# Maturing an Antibody Fv Against a Thermococcus DUF3783 Protein, One Swap at a Time

The target is a DUF3783 domain-containing protein from Thermococcus.

Target sequence: MPKVLAIGFSREELDLLRKTLEVPVECVSRDCLQMPVSEVFESAKGDECPWHERKFVLMADVDGRAIREIIGKVKKLGLGRVIFAAPTEVSMKWTLDELLKELVEEDDYFRALSWAKKNVKKGPFLDFKP

Starting antibody Fv, with each chain numbered sequentially from its first residue: VH: EVQLQQSGPVLVKPGASVKISCKASGYNFTDYYMHWVRQSNGKSLEWIGRISPDTGKASYKHNFKDKASLTVDKSSSTAYMELHSLTSEDSAVYYCARLSPLYWGQGTTLTVSS VL: QAVVTQESALTTSPGETVTLTCRSSTGAVATGQNVNWVQEKPDHLFTGLIAGTTRRMPGVPARFSGSLIGDKAALTITGAQTEDEAIYFCALKQKPYIVFGGGTKLTVL

Folding the sequences together gives this model.
Amino acid sequence: MPKVLAIGFSREELDLLRKTLEVPVECVSRDCLQMPVSEVFESAKGDECPWHERKFVLMADVDGRAIREIIGKVKKLGLGRVIFAAPTEVSMKWTLDELLKELVEEDDYFRALSWAKKNVKKGPFLDFKP
Amino acid sequence: EVQLQQSGPVLVKPGASVKISCKASGYNFTDYYMHWVRQSNGKSLEWIGRISPDTGKASYKHNFKDKASLTVDKSSSTAYMELHSLTSEDSAVYYCARLSPLYWGQGTTLTVSS
Amino acid sequence: QAVVTQESALTTSPGETVTLTCRSSTGAVATGQNVNWVQEKPDHLFTGLIAGTTRRMPGVPARFSGSLIGDKAALTITGAQTEDEAIYFCALKQKPYIVFGGGTKLTVL
Repeated sequence: MPKVLAIGFSREELDLLRKTLEVPVECVSRDCLQMPVSEVFESAKGDECPWHERKFVLMADVDGRAIREIIGKVKKLGLGRVIFAAPTEVSMKWTLDELLKELVEEDDYFRALSWAKKNVKKGPFLDFKP
Repeated sequence: EVQLQQSGPVLVKPGASVKISCKASGYNFTDYYMHWVRQSNGKSLEWIGRISPDTGKASYKHNFKDKASLTVDKSSSTAYMELHSLTSEDSAVYYCARLSPLYWGQGTTLTVSS
Repeated sequence: QAVVTQESALTTSPGETVTLTCRSSTGAVATGQNVNWVQEKPDHLFTGLIAGTTRRMPGVPARFSGSLIGDKAALTITGAQTEDEAIYFCALKQKPYIVFGGGTKLTVL
């Protein structure tokens, strides 16, 4: 089932995400950092997750059209720089801590990947290609 | 402003161990990996490993697994690298780095001399 | 076992455009490989220039740009200046490892 995990957002920001997005949105507790990403998607619940200085929107079970719609809607909310990812089958097995740290190290790479995709399949998603 | 301040130069004899420190400031220490790199004579750069300050989990390049031990102290925002069983081939300048996006420490010169 | 290859040395003149390249032994620098560029000046002083293949670090002059050209990553200096004389390293990020190139010594006459 399509689902979004939010990290780095206040309660007020989470409420705005939930009003704007047509998929379930859950904040993730800091206590989930050593859990596999797949298990976090299955069990995460919460009303605030401001414990990270960067903002993340993680997406599961969404196609490329839905991903672009989610990114567009979130960007229109004006919440500053947000890191978007739909974890791959490989990265779903990483711990959440590993995923978040890899995403911040690859943040600028996501934008470069978008421009390089002329020579690769459509759908420029961070960590979407094995 | 992000700063990575390393401990000073070290001179030791073969067989010794040393511990190099890297104090981070200007950001949330636990949100980012801390990486370690060395530059040996002849200008080559080698990645040694990285550590998550939040979980303490470290990963090492294979040839450094028995040479280096990475730790952190969250309360002081300080990362440490301990180097074991030193030989003259370990003489190098050692750097800590945050590679998100790209911040480098000033380097710590290690000299291993018989 | 990837080997990252750079030109060992390049010479340019003030005002000229010069391009340094970075190639992996496993073929094209593919979409999905993070490429960083760092500058080394005397006394082992490293400064990050480009992160994520194209993004200039804050404070880096606009004459520096990063890109992909064909199967390589590239660092271009548009209008080189004498202070750009340095050694330039590229690095490929391959989780969890980082592989550095051998460095390019840029001379600006």

Every structure and every effect on binding described below was computed; none was measured in a laboratory.

## Heavy-chain Y32V

The first mutant carried a single swap in CDR-H1, Y32V on the heavy chain. It was predicted to be deleterious, so the starting design remained the parent. In the parent, heavy-chain Y32 hydrogen-bonded to target E53 and R54 and packed against target E53 and V104. V32 kept only the V104 contact. The pose also shifted, gaining a salt bridge from heavy-chain R98 to target D108 but losing the packing of light-chain N34 on target Y109. A likely reason is that valine is smaller than tyrosine and its side chain cannot hydrogen-bond.

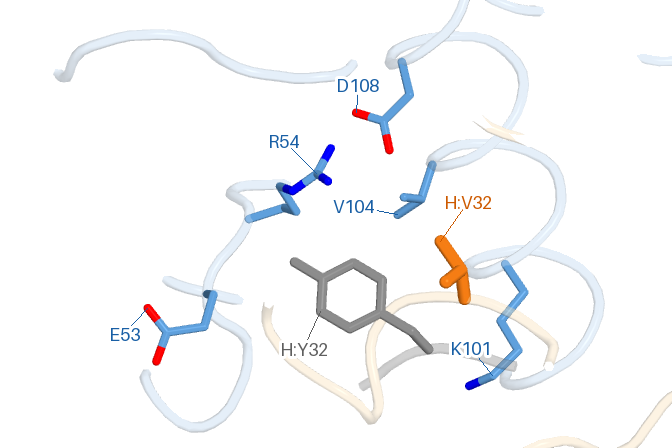
Heavy-chain Y32V, with the old side chain in gray, the new one in orange and target residues E53, R54, K101, V104 and D108 in blue. Throughout, dashed lines are the polar contacts of just the one model drawn; the text follows the consensus of the predictions, so the two can differ.

## Heavy-chain S100Q

Next came S100Q in CDR-H3 of the heavy chain. This swap was predicted to be strongly deleterious, and the parent stayed in place. The contacts do not explain why. Heavy-chain S100 packed against target E105, and so did Q100, while light-chain R55 even gained packing on target A112. Glutamine is polar like serine but considerably bulkier, so the added size may have been poorly tolerated, though that is only an inference.

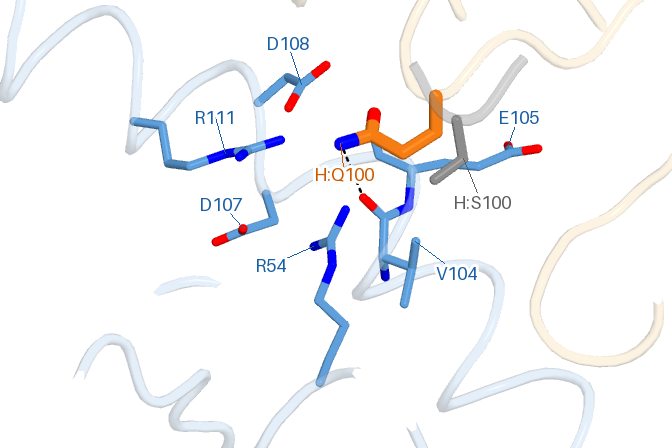
Heavy-chain S100Q beside target residues R54, V104, E105, D107, D108 and R111.

## Heavy-chain S100I + light-chain T53S

The same CDR-H3 position was swapped again, this time as S100I, together with T53S in CDR-L2 of the light chain. The double mutant was predicted to be deleterious, and the parent was kept. I100 had no steady contact with the target, so the packing on target E105 was gone. Light-chain T53 had only grazed target A112, and S53 lost even that. The pose moved, bringing heavy-chain Y32 against target D108 and creating salt bridges from heavy-chain R98 to target D108 and from light-chain K95 to target E102. Light-chain N34 no longer packed on target Y109. Isoleucine is greasy and bulkier than serine, which may suit this acidic neighborhood poorly, but the pairing leaves the cause open.

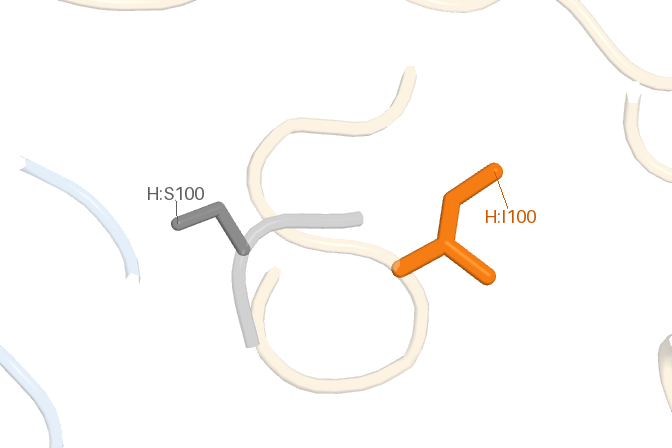
Heavy-chain S100I, with the old binder laid onto the new pose and no target residue close enough to be drawn.

## Heavy-chain Y33I + heavy-chain L99Y

Two heavy-chain swaps were then combined: Y33I in CDR-H1 and L99Y in CDR-H3. The mutant was predicted to be strongly deleterious, and the parent did not change. Before the swaps, heavy-chain Y33 packed on target K101, whereas L99 made only marginal contact with target E105. The mutant's complex could not be modelled with enough confidence to read its new contacts. Losing the aromatic ring at position 33 is one plausible cause, but L99Y was never tested apart from it.

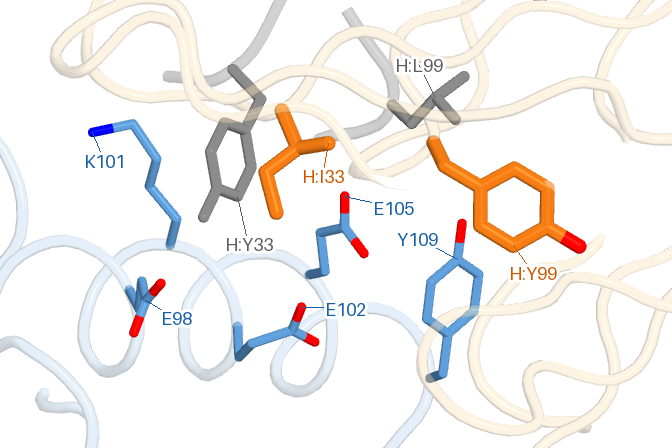
Heavy-chain Y33I and L99Y near target residues E98, K101, E102, E105 and Y109.

## Heavy-chain P101L + light-chain G32A

This mutant joined P101L in CDR-H3 of the heavy chain to G32A in CDR-L1 of the light chain. The pair was predicted to be beneficial and became the new parent. Neither new side chain touched the target steadily. Heavy-chain P101 had not done so either, while light-chain G32 gave up a backbone hydrogen bond to target Y109.

The visible changes came from a shifted pose. Heavy-chain D31 formed a salt bridge with target R54, Y32 packed on target D108, and Y33 packed on target E98. In exchange, heavy-chain N28 lost its packing on target E53, T55 its hydrogen bond to target D97, and light-chain N34 its packing on target Y109. The gain may therefore have been indirect, and it cannot be assigned to either swap.

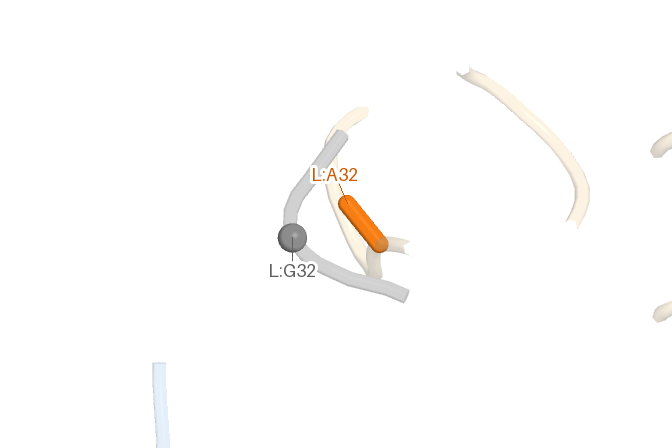
Light-chain G32A, with the old binder laid onto the new pose and no target residue close enough to be drawn.

## Heavy-chain S52K + light-chain M57F

S52K in CDR-H2 of the heavy chain was paired with M57F in CDR-L2 of the light chain. The double mutant was predicted to be strongly deleterious, leaving the parent unchanged. Heavy-chain S52 had hydrogen-bonded to target D97 and K101, while light-chain M57 had only brushed target Y109. No trustworthy pose emerged for the mutant. A lysine at position 52 would bring positive charge toward target K101, a possible source of repulsion, although M57F may have contributed.

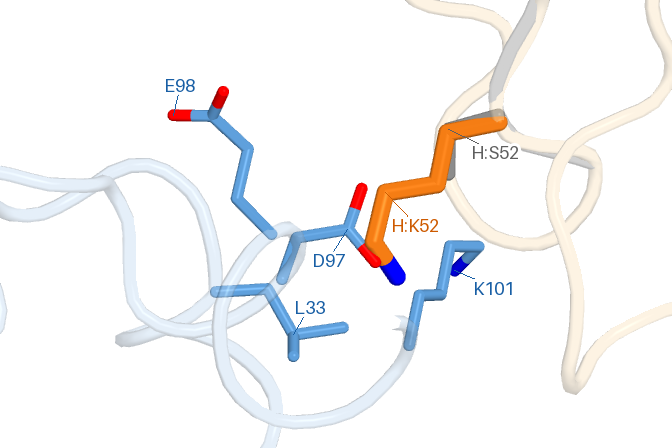
Heavy-chain S52K, laid onto the earlier design's pose, with target residues L33, D97, E98 and K101.

## Heavy-chain R50K + heavy-chain S100D

R50K in CDR-H2 and S100D in CDR-H3 were introduced together on the heavy chain. The outcome was predicted to be strongly deleterious, and the parent held. K50 preserved the salt bridge that R50 had made with target E98. At position 100, serine's hydrogen bond to target E105 gave way to an aspartate close to target E102 and E105, both of the same negative charge. That repulsion is the likelier culprit, though the two swaps were not separated.

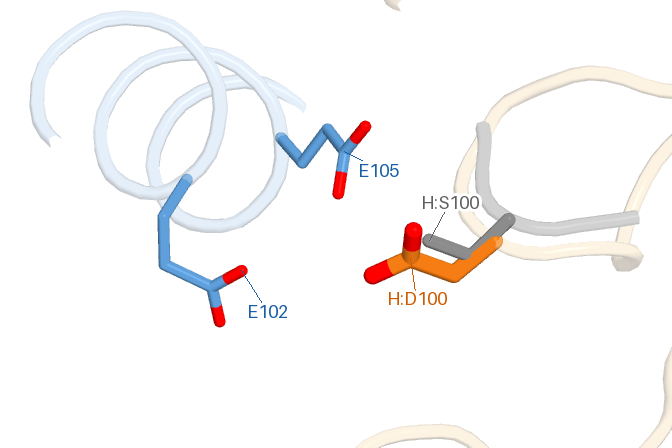
Heavy-chain S100D facing target residues E102 and E105.

## Heavy-chain D31L

D31L was a single swap in CDR-H1 of the heavy chain. It was predicted to be beneficial, and this mutant became the parent. The salt bridge from D31 to target R54 disappeared, and L31 packed on target E53 instead. Heavy-chain N28 also regained packing on target E53, and light-chain M57 packed on target Y109. Removing a negative charge from the vicinity of acidic E53 may have outweighed the lost salt bridge.

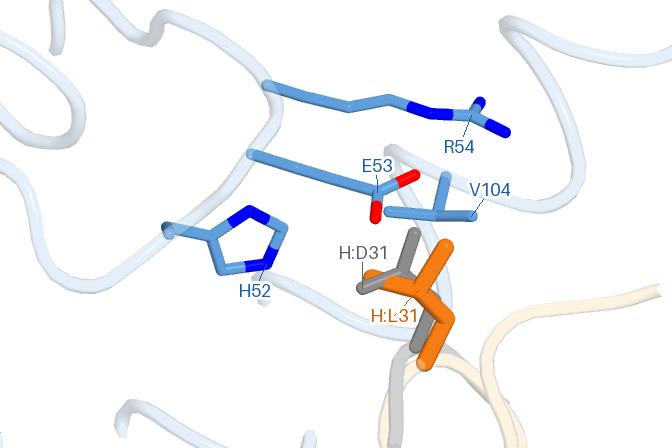
Heavy-chain D31L with target residues H52, E53, R54 and V104.

## Heavy-chain Y32F + light-chain R55G

Y32F in CDR-H1 of the heavy chain was combined with R55G in CDR-L2 of the light chain. The mutant was predicted to be deleterious, and the parent stayed. Heavy-chain Y32 had hydrogen-bonded to target R54 and D108 and packed on target V104 and D108; F32 retained only the V104 packing. Light-chain R55 had formed a salt bridge with target E106 and packed on target Y109, but G55 scarcely reached target Y109 and L113.

The pose shifted as well. New salt bridges linked heavy-chain R50 to target E102 and R98 to target D108, and heavy-chain S52 packed on target K101. Light-chain M57 and P58 lost their packing on target Y109 and A112, respectively. Phenylalanine lacks tyrosine's hydroxyl and glycine has no side chain, so both swaps plausibly cost something.

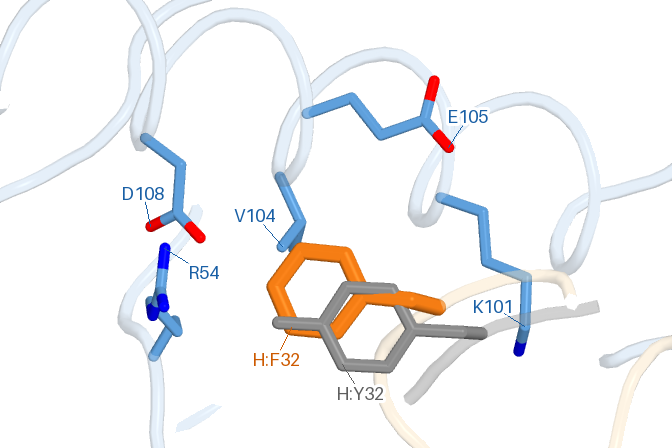
Heavy-chain Y32F with target residues R54, K101, V104, E105 and D108.

## Heavy-chain S52Q + light-chain R55H

Here S52Q in heavy-chain CDR-H2 accompanied R55H in light-chain CDR-L2. Together they were predicted to be strongly deleterious, so the parent was retained. Q52 kept a hydrogen bond to target D97 and packed on target K101, but lost the hydrogen bond to K101. Light-chain H55 made only slight contact with target Y109 and A112, replacing the arginine's salt bridge to target E106 and its packing on Y109.

In the shifted pose, heavy-chain Y32 lost both its hydrogen bond to and its packing on target D108. Heavy-chain L31 now packed on target H52, Y33 hydrogen-bonded to target E102, and N28 contacted target E53 through its backbone rather than its side chain. Glutamine's extra size may have disturbed a spot that fitted serine, but the pair cannot be untangled.

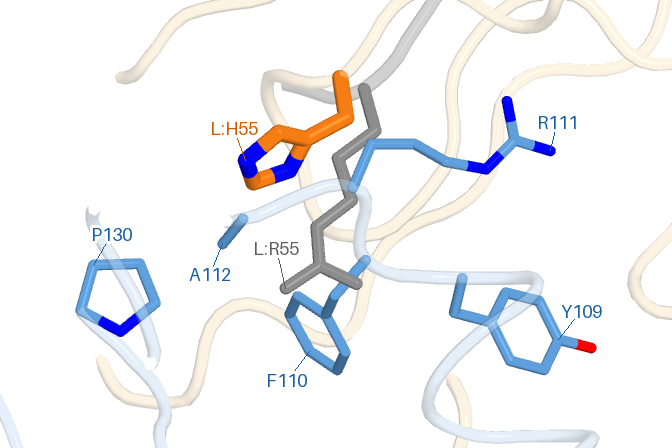
Light-chain R55H, with the old binder laid onto the new pose, near target residues Y109, F110, R111, A112 and P130.

## Heavy-chain Y33L + heavy-chain T55A

Y33L in CDR-H1 and T55A in CDR-H2 changed two heavy-chain positions at once. This mutant was predicted to be strongly deleterious, and the parent remained. Heavy-chain Y33 had packed on target E98 and K101, but L33 reached only K101. T55 had packed on target L33, Q34 and D97, while A55 merely skimmed Q34 and D97.

With the pose displaced, heavy-chain D54 exchanged its salt bridge with target R30 for one with target K101, and Y32 packed on target E105. Heavy-chain N28 lost its packing on target E53, and T30 its backbone hydrogen bond to target K101. Both new side chains are smaller, which fits the thinner contact without showing which swap mattered more.

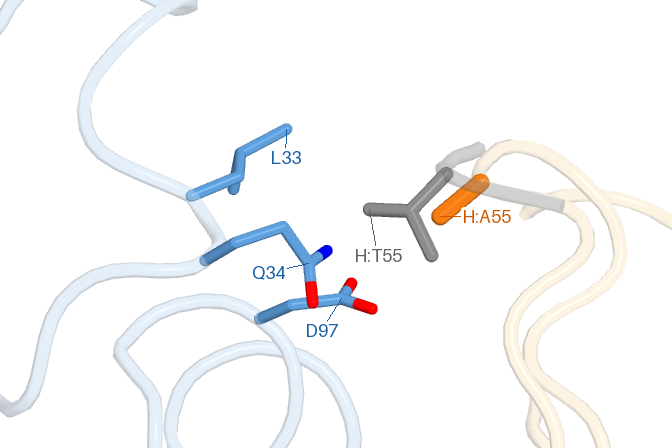
Heavy-chain T55A with target residues L33, Q34 and D97.

## Light-chain K95H

K95H was a lone swap in CDR-L3 of the light chain. It was predicted to be neutral, and the parent was kept. Light-chain K95 had packed on target W94 and formed a salt bridge with target E98. H95 still packed on W94, added a hydrogen bond to it, and packed on E98 without the salt bridge. The aromatic ring's new contacts may have roughly repaid the lost charge pairing.

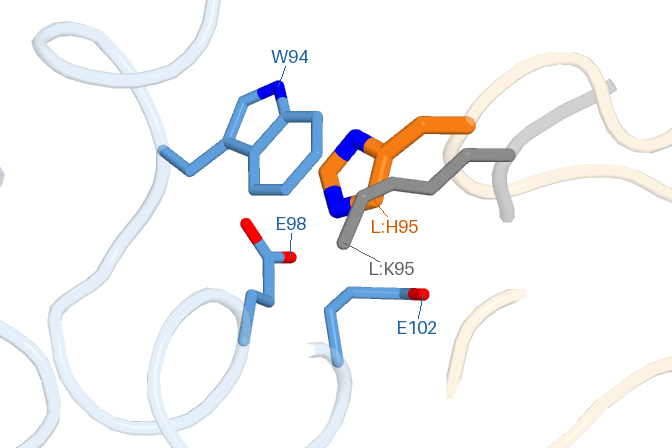
Light-chain K95H with target residues W94, E98 and E102.

## Heavy-chain Y32K + light-chain R56N

Y32K in heavy-chain CDR-H1 was tried alongside R56N in light-chain CDR-L2. The mutant was predicted to be deleterious, and the parent persisted. K32 packed on target V104 and E105 and formed salt bridges with target E105 and D108, but the tyrosine's hydrogen bonds to target R54 and D108 were lost. Light-chain N56 gained a backbone hydrogen bond to target Y109, where R56 had made only faint contact. Light-chain P58 took over packing on Y109 as M57 lost it. The new contacts look favorable on paper, so they do not explain the result; losing the aromatic ring may have mattered more.

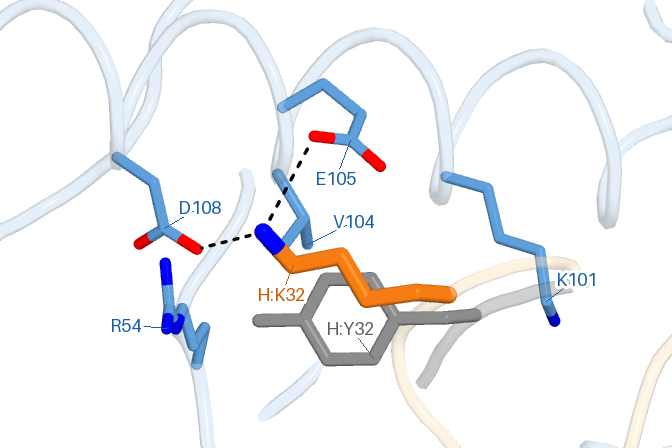
Heavy-chain Y32K with target residues R54, K101, V104, E105 and D108.

## Heavy-chain D54T

D54T altered one residue in CDR-H2 of the heavy chain. It was predicted to be neutral, and the parent did not change. Heavy-chain D54 had formed a salt bridge with target R30 and packed on target L33, but it also sat near the like charge of target D97. T54 gave up all of that for a hydrogen bond to target K101. Losing an attraction and a repulsion together could plausibly balance out.

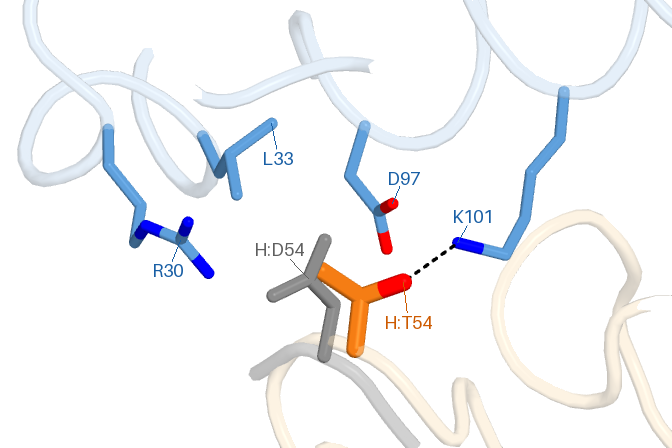
Heavy-chain D54T with target residues R30, L33, D97 and K101.

## Light-chain R55F + light-chain K95R

Two light-chain swaps were made together: R55F in CDR-L2 and K95R in CDR-L3. The double mutant was predicted to be beneficial and became the parent. F55 gave up the arginine's salt bridge with target E106, but packed on target Y109, A112, L113 and F128. R95 kept the packing on target W94 and formed its salt bridge with target E102 instead of E98. The pose shifted too. An aromatic side chain suits the largely hydrophobic surface near position 55, a plausible contributor, though the share owed to K95R is unknown.

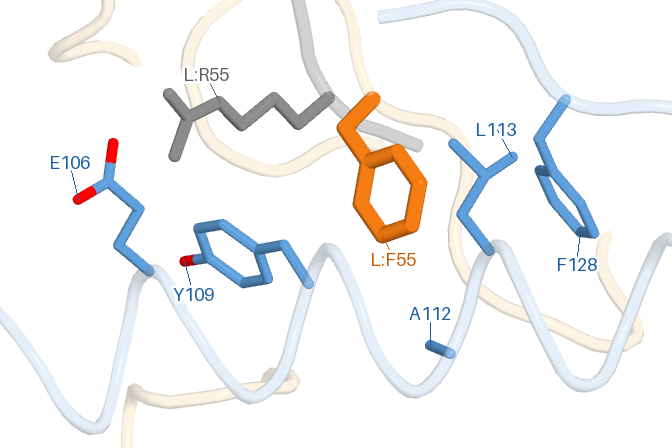
Light-chain R55F with target residues E106, Y109, A112, L113 and F128.

## Heavy-chain Y33D

Y33D placed an acid in CDR-H1 of the heavy chain. This single swap was predicted to be strongly deleterious, and the parent was kept. Heavy-chain Y33 had packed on target E98 and K101. D33 still packed on K101 but lay close to the like charge of target D97. Heavy-chain T30 lost its backbone hydrogen bond to K101, while light-chain R95 gained packing on E98. Charge repulsion and the loss of the aromatic ring both plausibly contributed.

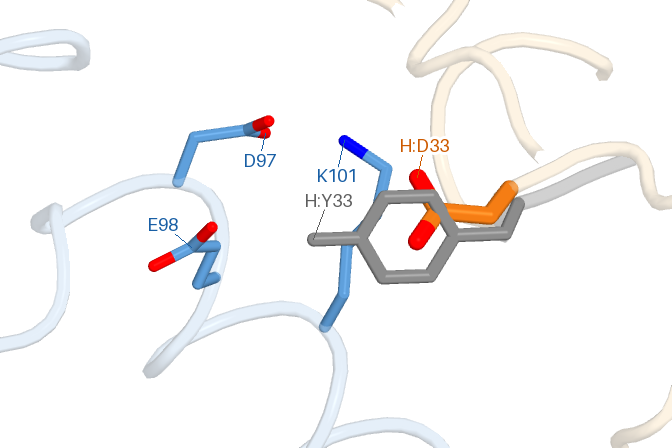
Heavy-chain Y33D with target residues D97, E98 and K101.

## The Final Design

The best design was the parent carrying heavy-chain D31L + P101L and light-chain G32A + R55F + K95R. Compared with the starting antibody, it was predicted to be strongly beneficial, with a confidently modelled interface.

Final antibody Fv: VH: EVQLQQSGPVLVKPGASVKISCKASGYNFTLYYMHWVRQSNGKSLEWIGRISPDTGKASYKHNFKDKASLTVDKSSSTAYMELHSLTSEDSAVYYCARLSLLYWGQGTTLTVSS VL: QAVVTQESALTTSPGETVTLTCRSSTGAVATAQNVNWVQEKPDHLFTGLIAGTTFRMPGVPARFSGSLIGDKAALTITGAQTEDEAIYFCALKQRPYIVFGGGTKLTVL

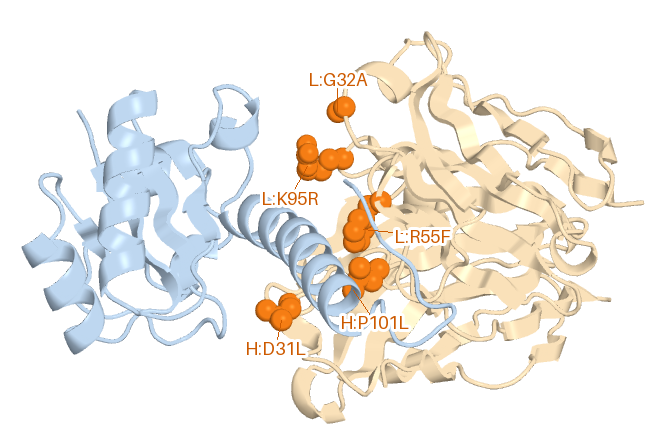
The whole final complex, with the target in pale blue, the binder in pale orange and the side chains that differ from the start as orange spheres.

## What This Target Wants From a Binder

The predictions favor a heavy chain that keeps tyrosine at positions 32 and 33. At 32, valine alone was unfavorable, and phenylalanine and lysine were unfavorable in pairs; the tyrosine combines a ring with hydrogen bonds to target R54 and D108. At 33, aspartate alone was strongly unfavorable, as were isoleucine and leucine in pairs.

Small, polar serines are favored at heavy-chain 52 and 100. S52 hydrogen-bonds to target D97 and K101, and both larger replacements fared badly, though always with a partner swap. At 100, glutamine failed alone, while isoleucine and aspartate failed in pairs. Acids facing the target's E102 and E105 look especially risky.

Leucine is favored over aspartate at heavy-chain 31, beside target E53. Position 54 appears more tolerant, since threonine was about as good as aspartate.

On the light chain, the predictions favor a broad aromatic at 55, against target Y109, A112, L113 and F128; glycine and histidine made little contact there, in mutants that also changed the heavy chain. Position 95 suits a side chain that packs on target W94. Lysine and histidine were predicted to be equivalent, and arginine appeared only in the favorable pair with R55F. Heavy-chain P101L and light-chain G32A are best treated as a pair, because their separate effects remain unknown.